Biochemist: The target is an inorganic diphosphatase from an unclassified Bacteroidota, possibly just one domain of it: MAAFSLLVLADVAADHFPWTRWERLIEVRGVEIDRAAGMAHPDFPEIIYPLDYGFVPGTCARADDEPVDCFCGSCGALGLVGLIATCDHRREQRELNLLYGTTPAEAYCAHGFLGFAPRLLESALALRQPMPALWQQARAAQ

The starting nanobody, numbered sequentially like the target, is: EVQLVESGGGLVQAGGSLRLSCVASGITFSGRRTAWYRQPPGNERDWVATITDKGTYYADSVKGRFTVSRDNAKNTLYLQMNSLEPEDTATYYCWDKEGSIWGQGTLVTVSS

Computed backbone of the complex, before any changes:
């Protein structure tokens, strides 16, 4: 796991990740979707994006970082539910993927999708609240 | 085989302009998220600009001075760099996000 991904995961474990700030940024700035659910991966046509996928334009955690990636689920009422930290050891690339409006099943699918993608060697899912709490919230939002 | 080949780097005086090109083979840029990064001597690679079919996005340090563009018919990514400063000295890399593929880089040196 790259050093940045470890710092993000440590911040989540210590309850220091700024979930509310990122949630507001997503809600104010929107997500620019560049891969809709059901689209094939451009290099591997048999690999299908399970959710809408894009990025939060115009902002980042640090100056001169590219915009943060985001999966958008079917239940916007859930808000920002978690993140997936990825590491591509070949390129020393570190990416943060936010999970917005994702049900427990959708979060699991996004995590599996990233771990299955040919260029990713490892990824880690971190939830804003424990999975049982997310299930309760998802049921209440139906 | 997928290749990204940057060109157009060189030596330029502060205040000058330079245009970088990146030609792709083995993939088609249309529909992809593609970007320019730069690596100053002795430093980490920094994001410069991103282009998709829907828009362009810039690091704060280059906004207003650099313009990313893409000619999908020529399968070529461009970076127009204006008002260059010595701090812009770096090797500039073309990047394809979906393929996780870097170009070889082209060196830009800005003299004071």
């Amino acid at each position: 796991m790259a050093a940045f991904s470890l710092l993000v995961l440590a911040d989540v474990a210590a309850d220091h990740f700024p979930w509310t700030r990122w949630e507001r940024l997503i809600e104010v700035r929107g997500v620019e979707i560049d891969r809709a659910a059901g689209m094939a991966h451009p290099d591997f046509p048999e690999i299908i994006y399970p959710l809408d996928y894009g990025f939060v334009p115009g902002t980042c955690a640090r100056a001169d970082d590219e915009p943060v990636d985001c999966f958008c689920g079917s239940c916007g009422a859930l808000g920002l539910v978690g993140l997936i930290a990825t590491c591509d050891h070949r390129r020393e690339q570190r990416e943060l993927n936010l999970l917005y409006g994702t049900t427990p099943a959708e979060a699991y699918c996004a995590h599996g999708f990233l771990g299955f993608a040919p260029r990713l060697l490892e990824s880690a899912l971190a939830l804003r609240q424990p999975m049982p709490a997310l299930w309760q919230q998802a049921r209440a939002a139906q | 085989e997928v290749q990204l080949v940057e060109s157009g780097g060189g030596l330029v005086q502060a205040g000058g302009s330079l245009r970088l090109s990146c030609v792709a083979s083995g993939i088609t840029f249309s529909g992809r998220r593609t970007a320019w990064y730069r690596q100053p001597p002795g430093n980490e690679r920094d994001w410069v600009a991103t282009i998709t079919d829907k828009g362009t996005y810039y690091a704060d340090s280059v906004k207003g001075r650099f313009t990313v563009s893409r000619d999908n018919a020529k399968n070529t990514l461009y970076l127009q760099m204006n008002s260059l400063e010595p701090e812009d000295t770096a090797t500039y890399y073309c990047w394809d996000k979906e393929g996780s593929i870097w170009g070889q880089g082209t060196l830009v040196t800005v003299s004071s």

Structural biologist: Every structure and outcome here is a computed prediction, with nothing measured at the bench.

Biochemist: Can a design with Arg32Gly and Lys97Leu out-bind the starting nanobody?

Structural biologist: No, it is predicted to fall far short. Originally, Arg32 in CDR1 rests against the target's Pro42 and forms a salt bridge with its Asp43, while Lys97 in CDR3 pairs with target Asp69 and Glu95. The variant has no reliable placement. Losing positive charges that face acids plausibly hurts, but the swaps can't be separated here.

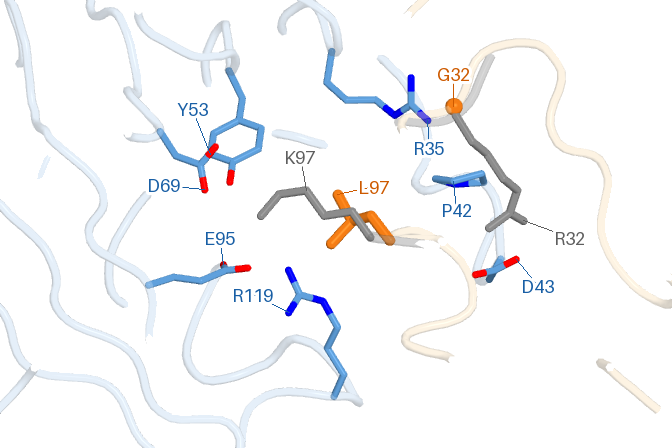
Arg32Gly and Lys97Leu are overlaid on the earlier pose near target Pro42, Asp43, Asp69 and Glu95, with old side chains gray, new ones orange and target residues blue. Here and below, any dashes link polar atoms that lie close in one sampled model; the text goes by what most predictions agree on, which may be fewer bonds.

Biochemist: What binding outcome is expected for Arg32Gln alone?

Structural biologist: Likely much impaired relative to the start, again with no convincing pose. Glutamine is long and polar but neutral, which suggests that target Asp43 needs a charged partner.

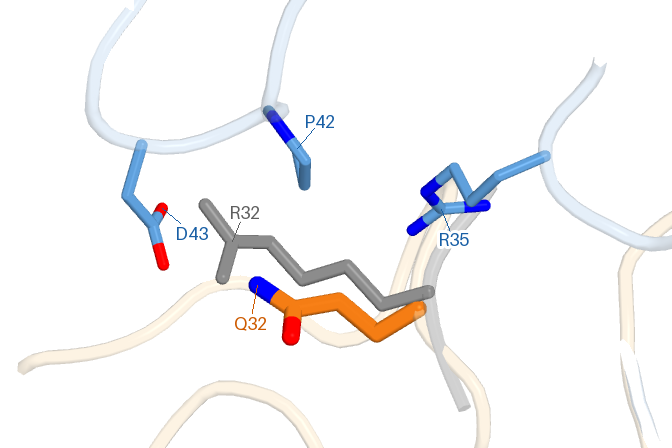
Arg32Gln is shown with target Arg35, Pro42 and Asp43.

Biochemist: Is Tyr57Trp with Gly99Ser a stronger binder, a weaker one, or no change?

Structural biologist: Stronger, by prediction, so both swaps carry forward. In CDR2, Tyr57 lies against target Phe55 and Pro57; tryptophan keeps those contacts and reaches Glu32 too. In CDR3, Gly99 grazes target Asp43, and serine only brushes Asp43 and Arg119. The binder's Glu98 also picks up target His41. A broader ring on a nonpolar patch is an appealing explanation, though neither swap is isolated.

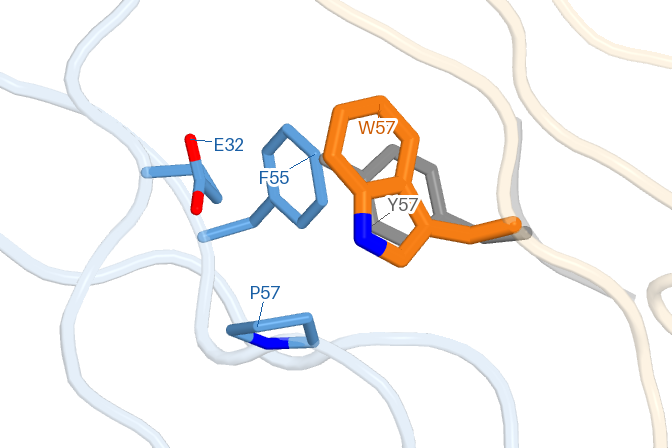
Tyr57Trp is shown with target Glu32, Phe55 and Pro57.

Biochemist: Any binding penalty from adding Thr34Asn?

Structural biologist: None; it's a large predicted bonus, making this the best design so far. Neither residue at this CDR1 position touches the target consistently, and the binder's Glu98 even stops nestling against target His41. The contacts don't explain the gain.

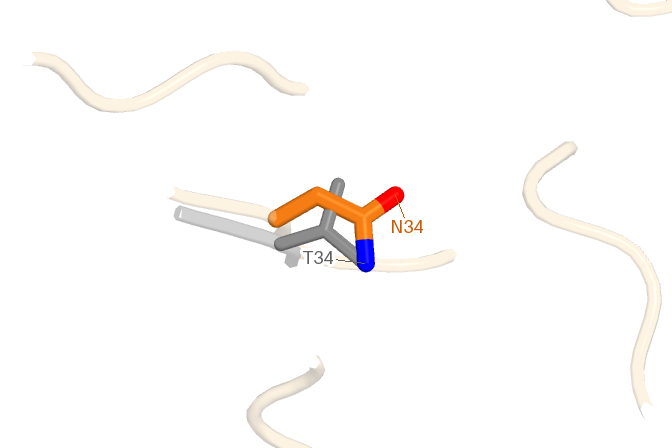
Thr34Asn is shown, with no target residue near enough to draw.

Biochemist: Does Trp57Val with Ala59His retain, exceed or fall short of that design's binding?

Structural biologist: It falls far short in the prediction. Valine still meets target Phe55 and Pro57 but misses Glu32, and the binder's Thr52 loses Phe55. Histidine, also in CDR2, sits against target Asp64 as alanine does. The binder's Trp47 gains a backbone hydrogen bond to Asp64, but its Asp46 now crowds that same acid. Reduced coverage and charge repulsion could both contribute.

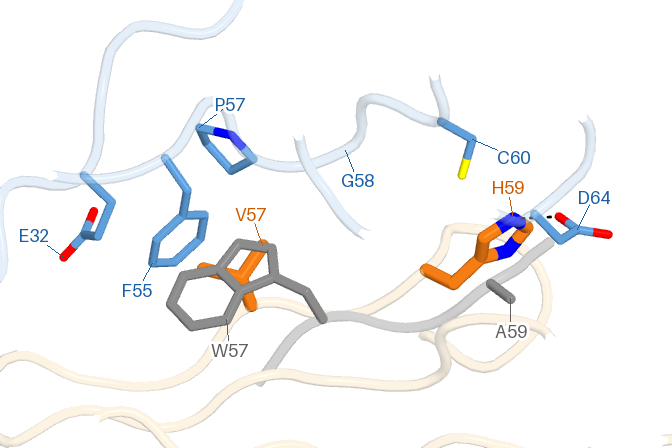
Trp57Val and Ala59His are shown with target Glu32, Phe55, Pro57 and Asp64.

Biochemist: If an Ala59Thr design were built, would it beat the best so far?

Structural biologist: Probably not; they're predicted to be even, so alanine stays. Threonine trades contact with target Asp64 for a hydrogen bond to Asp65. Such a bond may merely replace one to water.

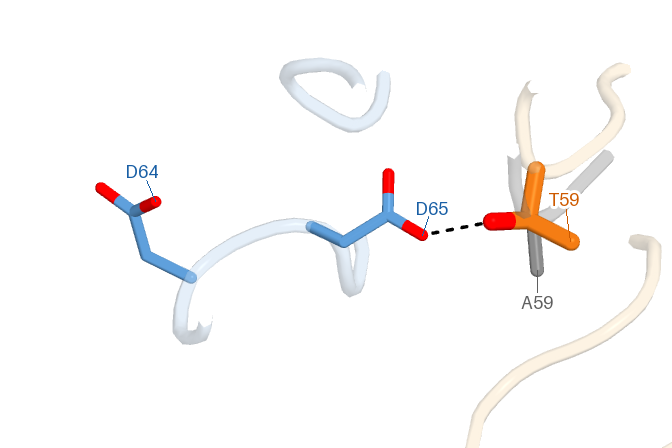
Ala59Thr is shown with target Asp64 and Asp65.

Biochemist: Can Glu98Trp with Ser100Asp out-bind the best design so far?

Structural biologist: Yes, it is predicted to, and both CDR3 swaps are kept. Glu98 forms a salt bridge with target Arg35 but sits near the like-charged Asp34. Tryptophan gives up the bridge, escapes the repulsion and spreads across target Asp34, Arg35, His41, Pro42 and Tyr53, keeping a backbone hydrogen bond to His41. Ser100 has a backbone hydrogen bond to target Arg91; aspartate forms a salt bridge there and a backbone bond to Arg90, despite nearby Asp88. The binder's Gly31 and Arg32 lose contact with target Arg35 and Pro42, respectively. Either swap could drive the gain.

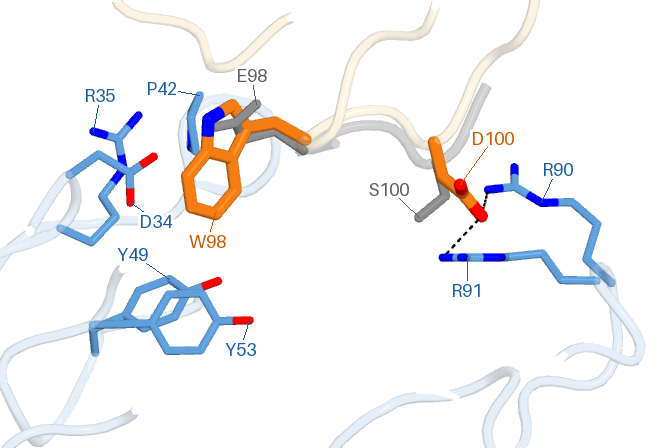
Glu98Trp and Ser100Asp are shown with target Asp34, Arg35, Pro42, Tyr53, Arg90 and Arg91.

Biochemist: What is expected of Trp57Arg with Ala59Ser?

Structural biologist: Likely much impaired binding, with no dependable pose. Ala59 by now only skims target Asp65, whereas Trp57 covers Glu32, Phe55 and Pro57. Since threonine is tolerated at 59, I suspect the lost ring, though that is inference.

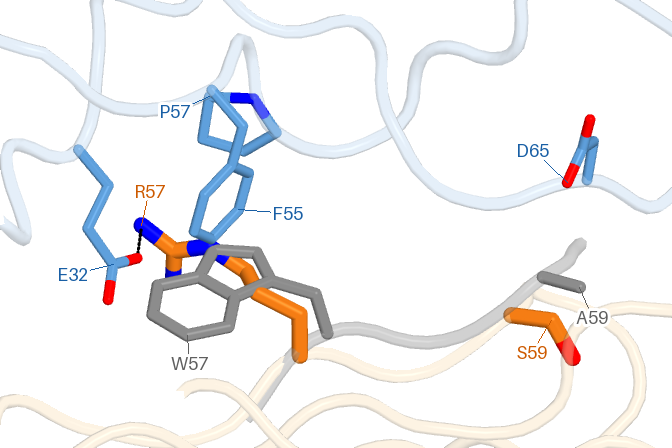
Trp57Arg and Ala59Ser are shown with target Glu32, Phe55, Pro57 and Asp65.

Biochemist: Where does Trp98Tyr with Asp100Glu belong: stronger, weaker or unchanged?

Structural biologist: No predicted change, so neither is adopted. Tyrosine loses target Tyr53, keeps the other contacts and hydrogen-bonds to Asp34. Glutamate preserves the salt bridge to target Arg91 but approaches Glu95 as well as Asp88. The binder's Gly31 and Arg32 recover their lost contacts. Keeping a ring and an acid seems sufficient.

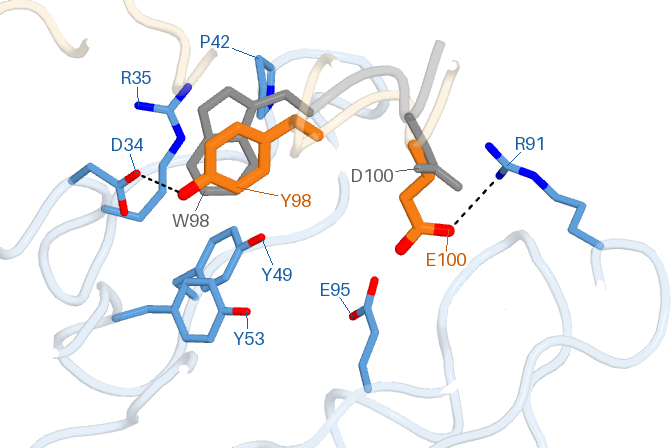
Trp98Tyr and Asp100Glu are shown with target Asp34, Arg35, Pro42, Tyr53, Arg91 and Glu95.

Biochemist: Any binding penalty from Trp57Gln?

Structural biologist: Yes, a large predicted one. Glutamine still touches target Phe55 and Pro57, adds Pro67 and hydrogen-bonds to the Gly58 backbone, but loses Glu32. The pose shifts: the binder's Thr52 and Lys54 take up Glu32, and its Asp60 leaves target Cys60. New contacts apparently can't replace a broad aromatic face, which fits the valine and arginine designs too.

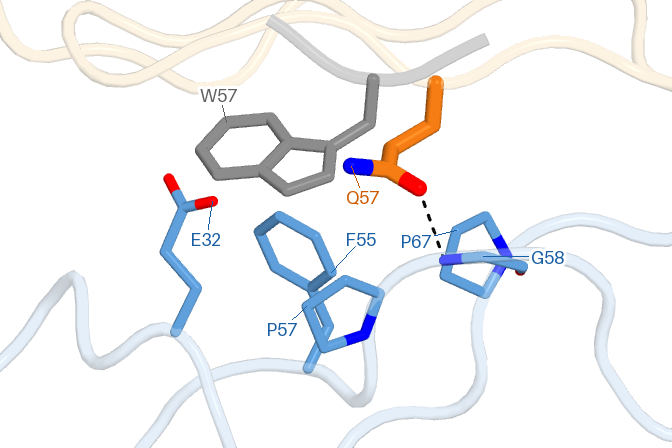
Trp57Gln is shown with target Glu32, Phe55, Pro57, Gly58 and Pro67.

Biochemist: Does Arg32Met with Ile101Ala match, exceed or trail the best design so far?

Structural biologist: It trails far behind in predicted binding and finds no trustworthy placement. Ile101 in CDR3 hardly reaches target Arg90, while Arg32 pairs with target Asp43. Methionine offers length without charge, so that lost salt bridge is the likelier cause.

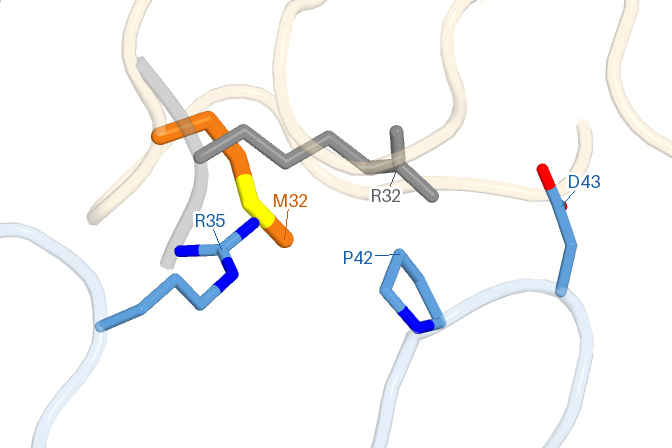
Arg32Met is shown with target Arg35, Pro42 and Asp43.

Biochemist: Would a design with Arg32Ser and Asp100Tyr beat the best so far?

Structural biologist: Probably not; it is predicted to fall far short, with its pose uncertain. The swaps remove the charges that pair with target Asp43 and Arg91. Losing Arg32 could account for that, so we learn little about tyrosine at 100.

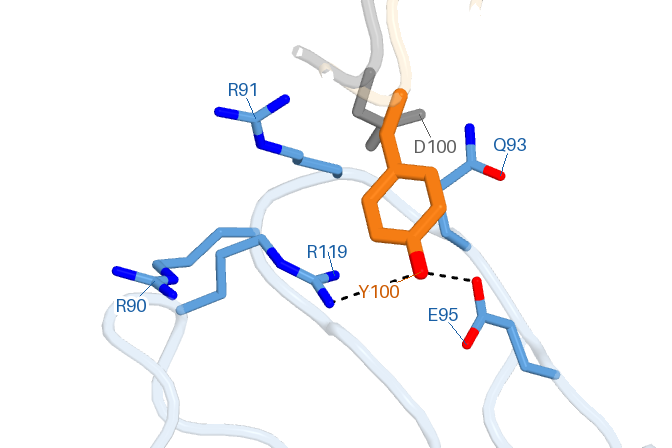
Asp100Tyr is shown with target Arg90, Arg91, Glu95 and Arg119.

Biochemist: Can Ile101Asp out-bind the best design so far?

Structural biologist: No, the prediction is a tie, and isoleucine stays. Aspartate turns a glancing contact with target Arg90 into a salt bridge. Pulling charges out of water may cost as much as pairing them returns.

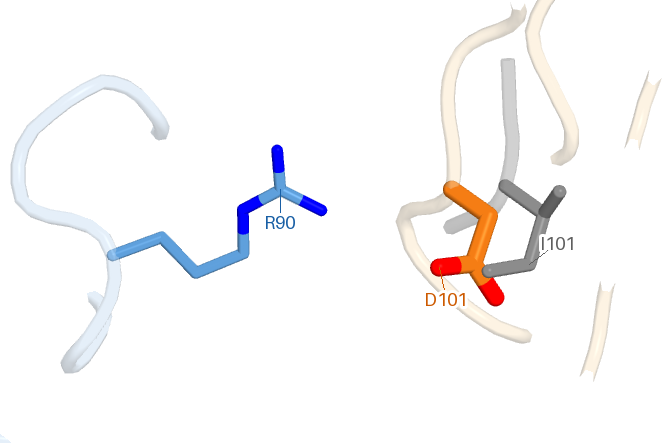
Ile101Asp is shown with target Arg90.

Biochemist: What binding do you expect from Arg33Leu with Trp98Glu?

Structural biologist: Likely much impaired, and no credible pose emerges. Arg33 in CDR1 bridges to target Asp34 and Asp69 and leans on Phe55. Leucine removes that charge just as glutamate replaces the ring beside Asp34. Earlier designs dock with Glu98, so I suspect the leucine or the combination.

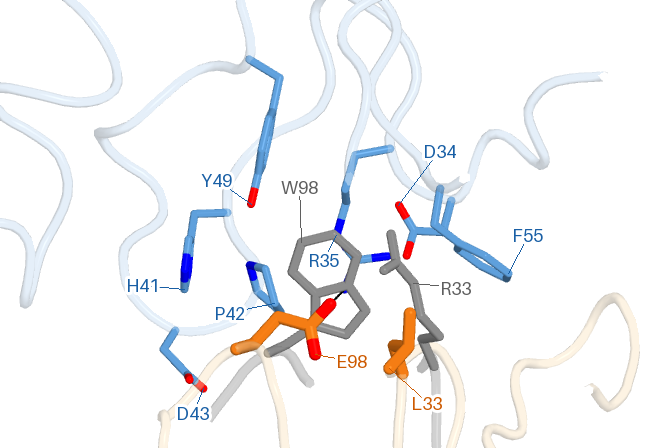
Arg33Leu and Trp98Glu are shown with target Asp34, Arg35, His41, Pro42 and Phe55.

Biochemist: Is Ser99Asp stronger, weaker or no different?

Structural biologist: Much weaker, as modelled, with no settled placement. In the best design so far, Ser99 makes a backbone hydrogen bond to target Arg90. Aspartate could do that too, but its charge may be repelled by nearby target Asp43, which neutral glycine and serine would avoid.

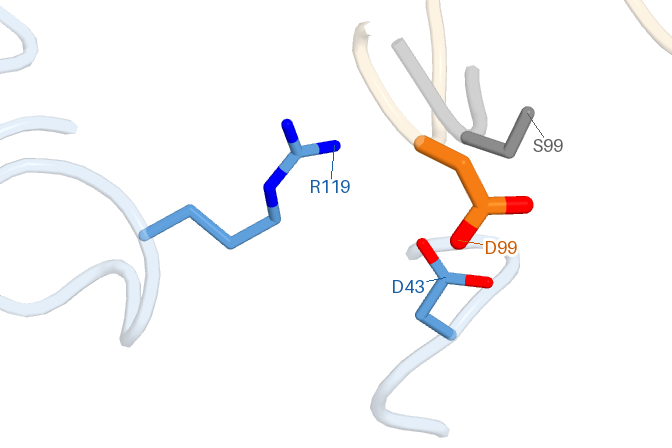
Ser99Asp is shown with target Asp43 and Arg119.

Biochemist: Any binding penalty from Arg33Tyr?

Structural biologist: Yes, a clear predicted penalty, so arginine stays. Tyrosine keeps the contact with target Phe55 but loses the salt bridges to Asp34 and Asp69. Nonpolar contact alone appears insufficient here.

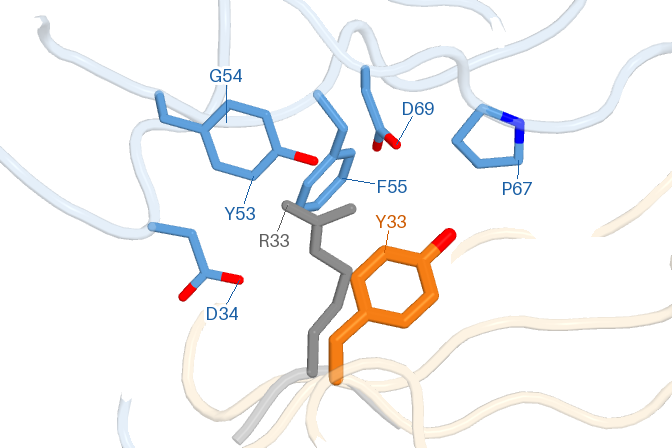
Arg33Tyr is shown with target Asp34, Phe55 and Asp69.

Biochemist: Which design is best overall?

Structural biologist: The one combining Thr34Asn, Tyr57Trp, Glu98Trp, Gly99Ser and Ser100Asp. It has a confidently modelled interface and is predicted to bind far better than the start: EVQLVESGGGLVQAGGSLRLSCVASGITFSGRRNAWYRQPPGNERDWVATITDKGTWYADSVKGRFTVSRDNAKNTLYLQMNSLEPEDTATYYCWDKWSDIWGQGTLVTVSS

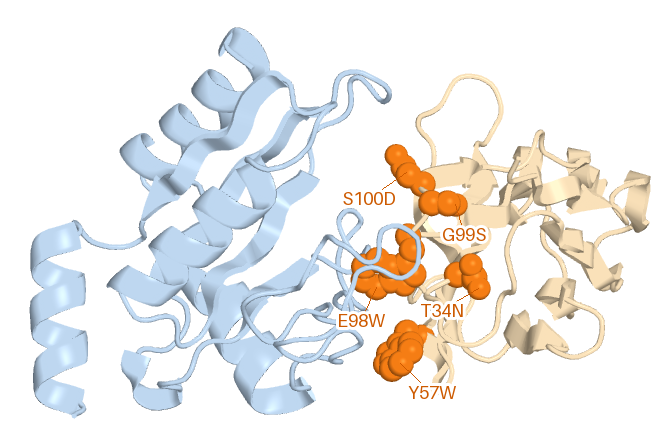
The final complex shows the target in pale blue, the binder in pale orange and side chains differing from the start as orange spheres.

Biochemist: What does this target want from a binder?

Structural biologist: The predictions favor positive charges facing its acids: Arg32 for target Asp43, and Arg33 for target Asp34 and Asp69. Lys97 also pairs with Asp69, though it is never changed alone. They favor aromatic rings at binder position 57, over target Phe55 and Pro57, and at 98, beside target His41 and Pro42. An acid at 100 suits target Arg91, and Asn34 helps for reasons the contacts leave open. The framework's Tyr37, Trp47 and Asp60 add contacts whose importance is untested.

The predictions argue against neutralizing Arg32 or Arg33, removing the ring at 57, or putting an acid at 99. An extra hydrogen bond at 59 or salt bridge at 101 brings no expected gain.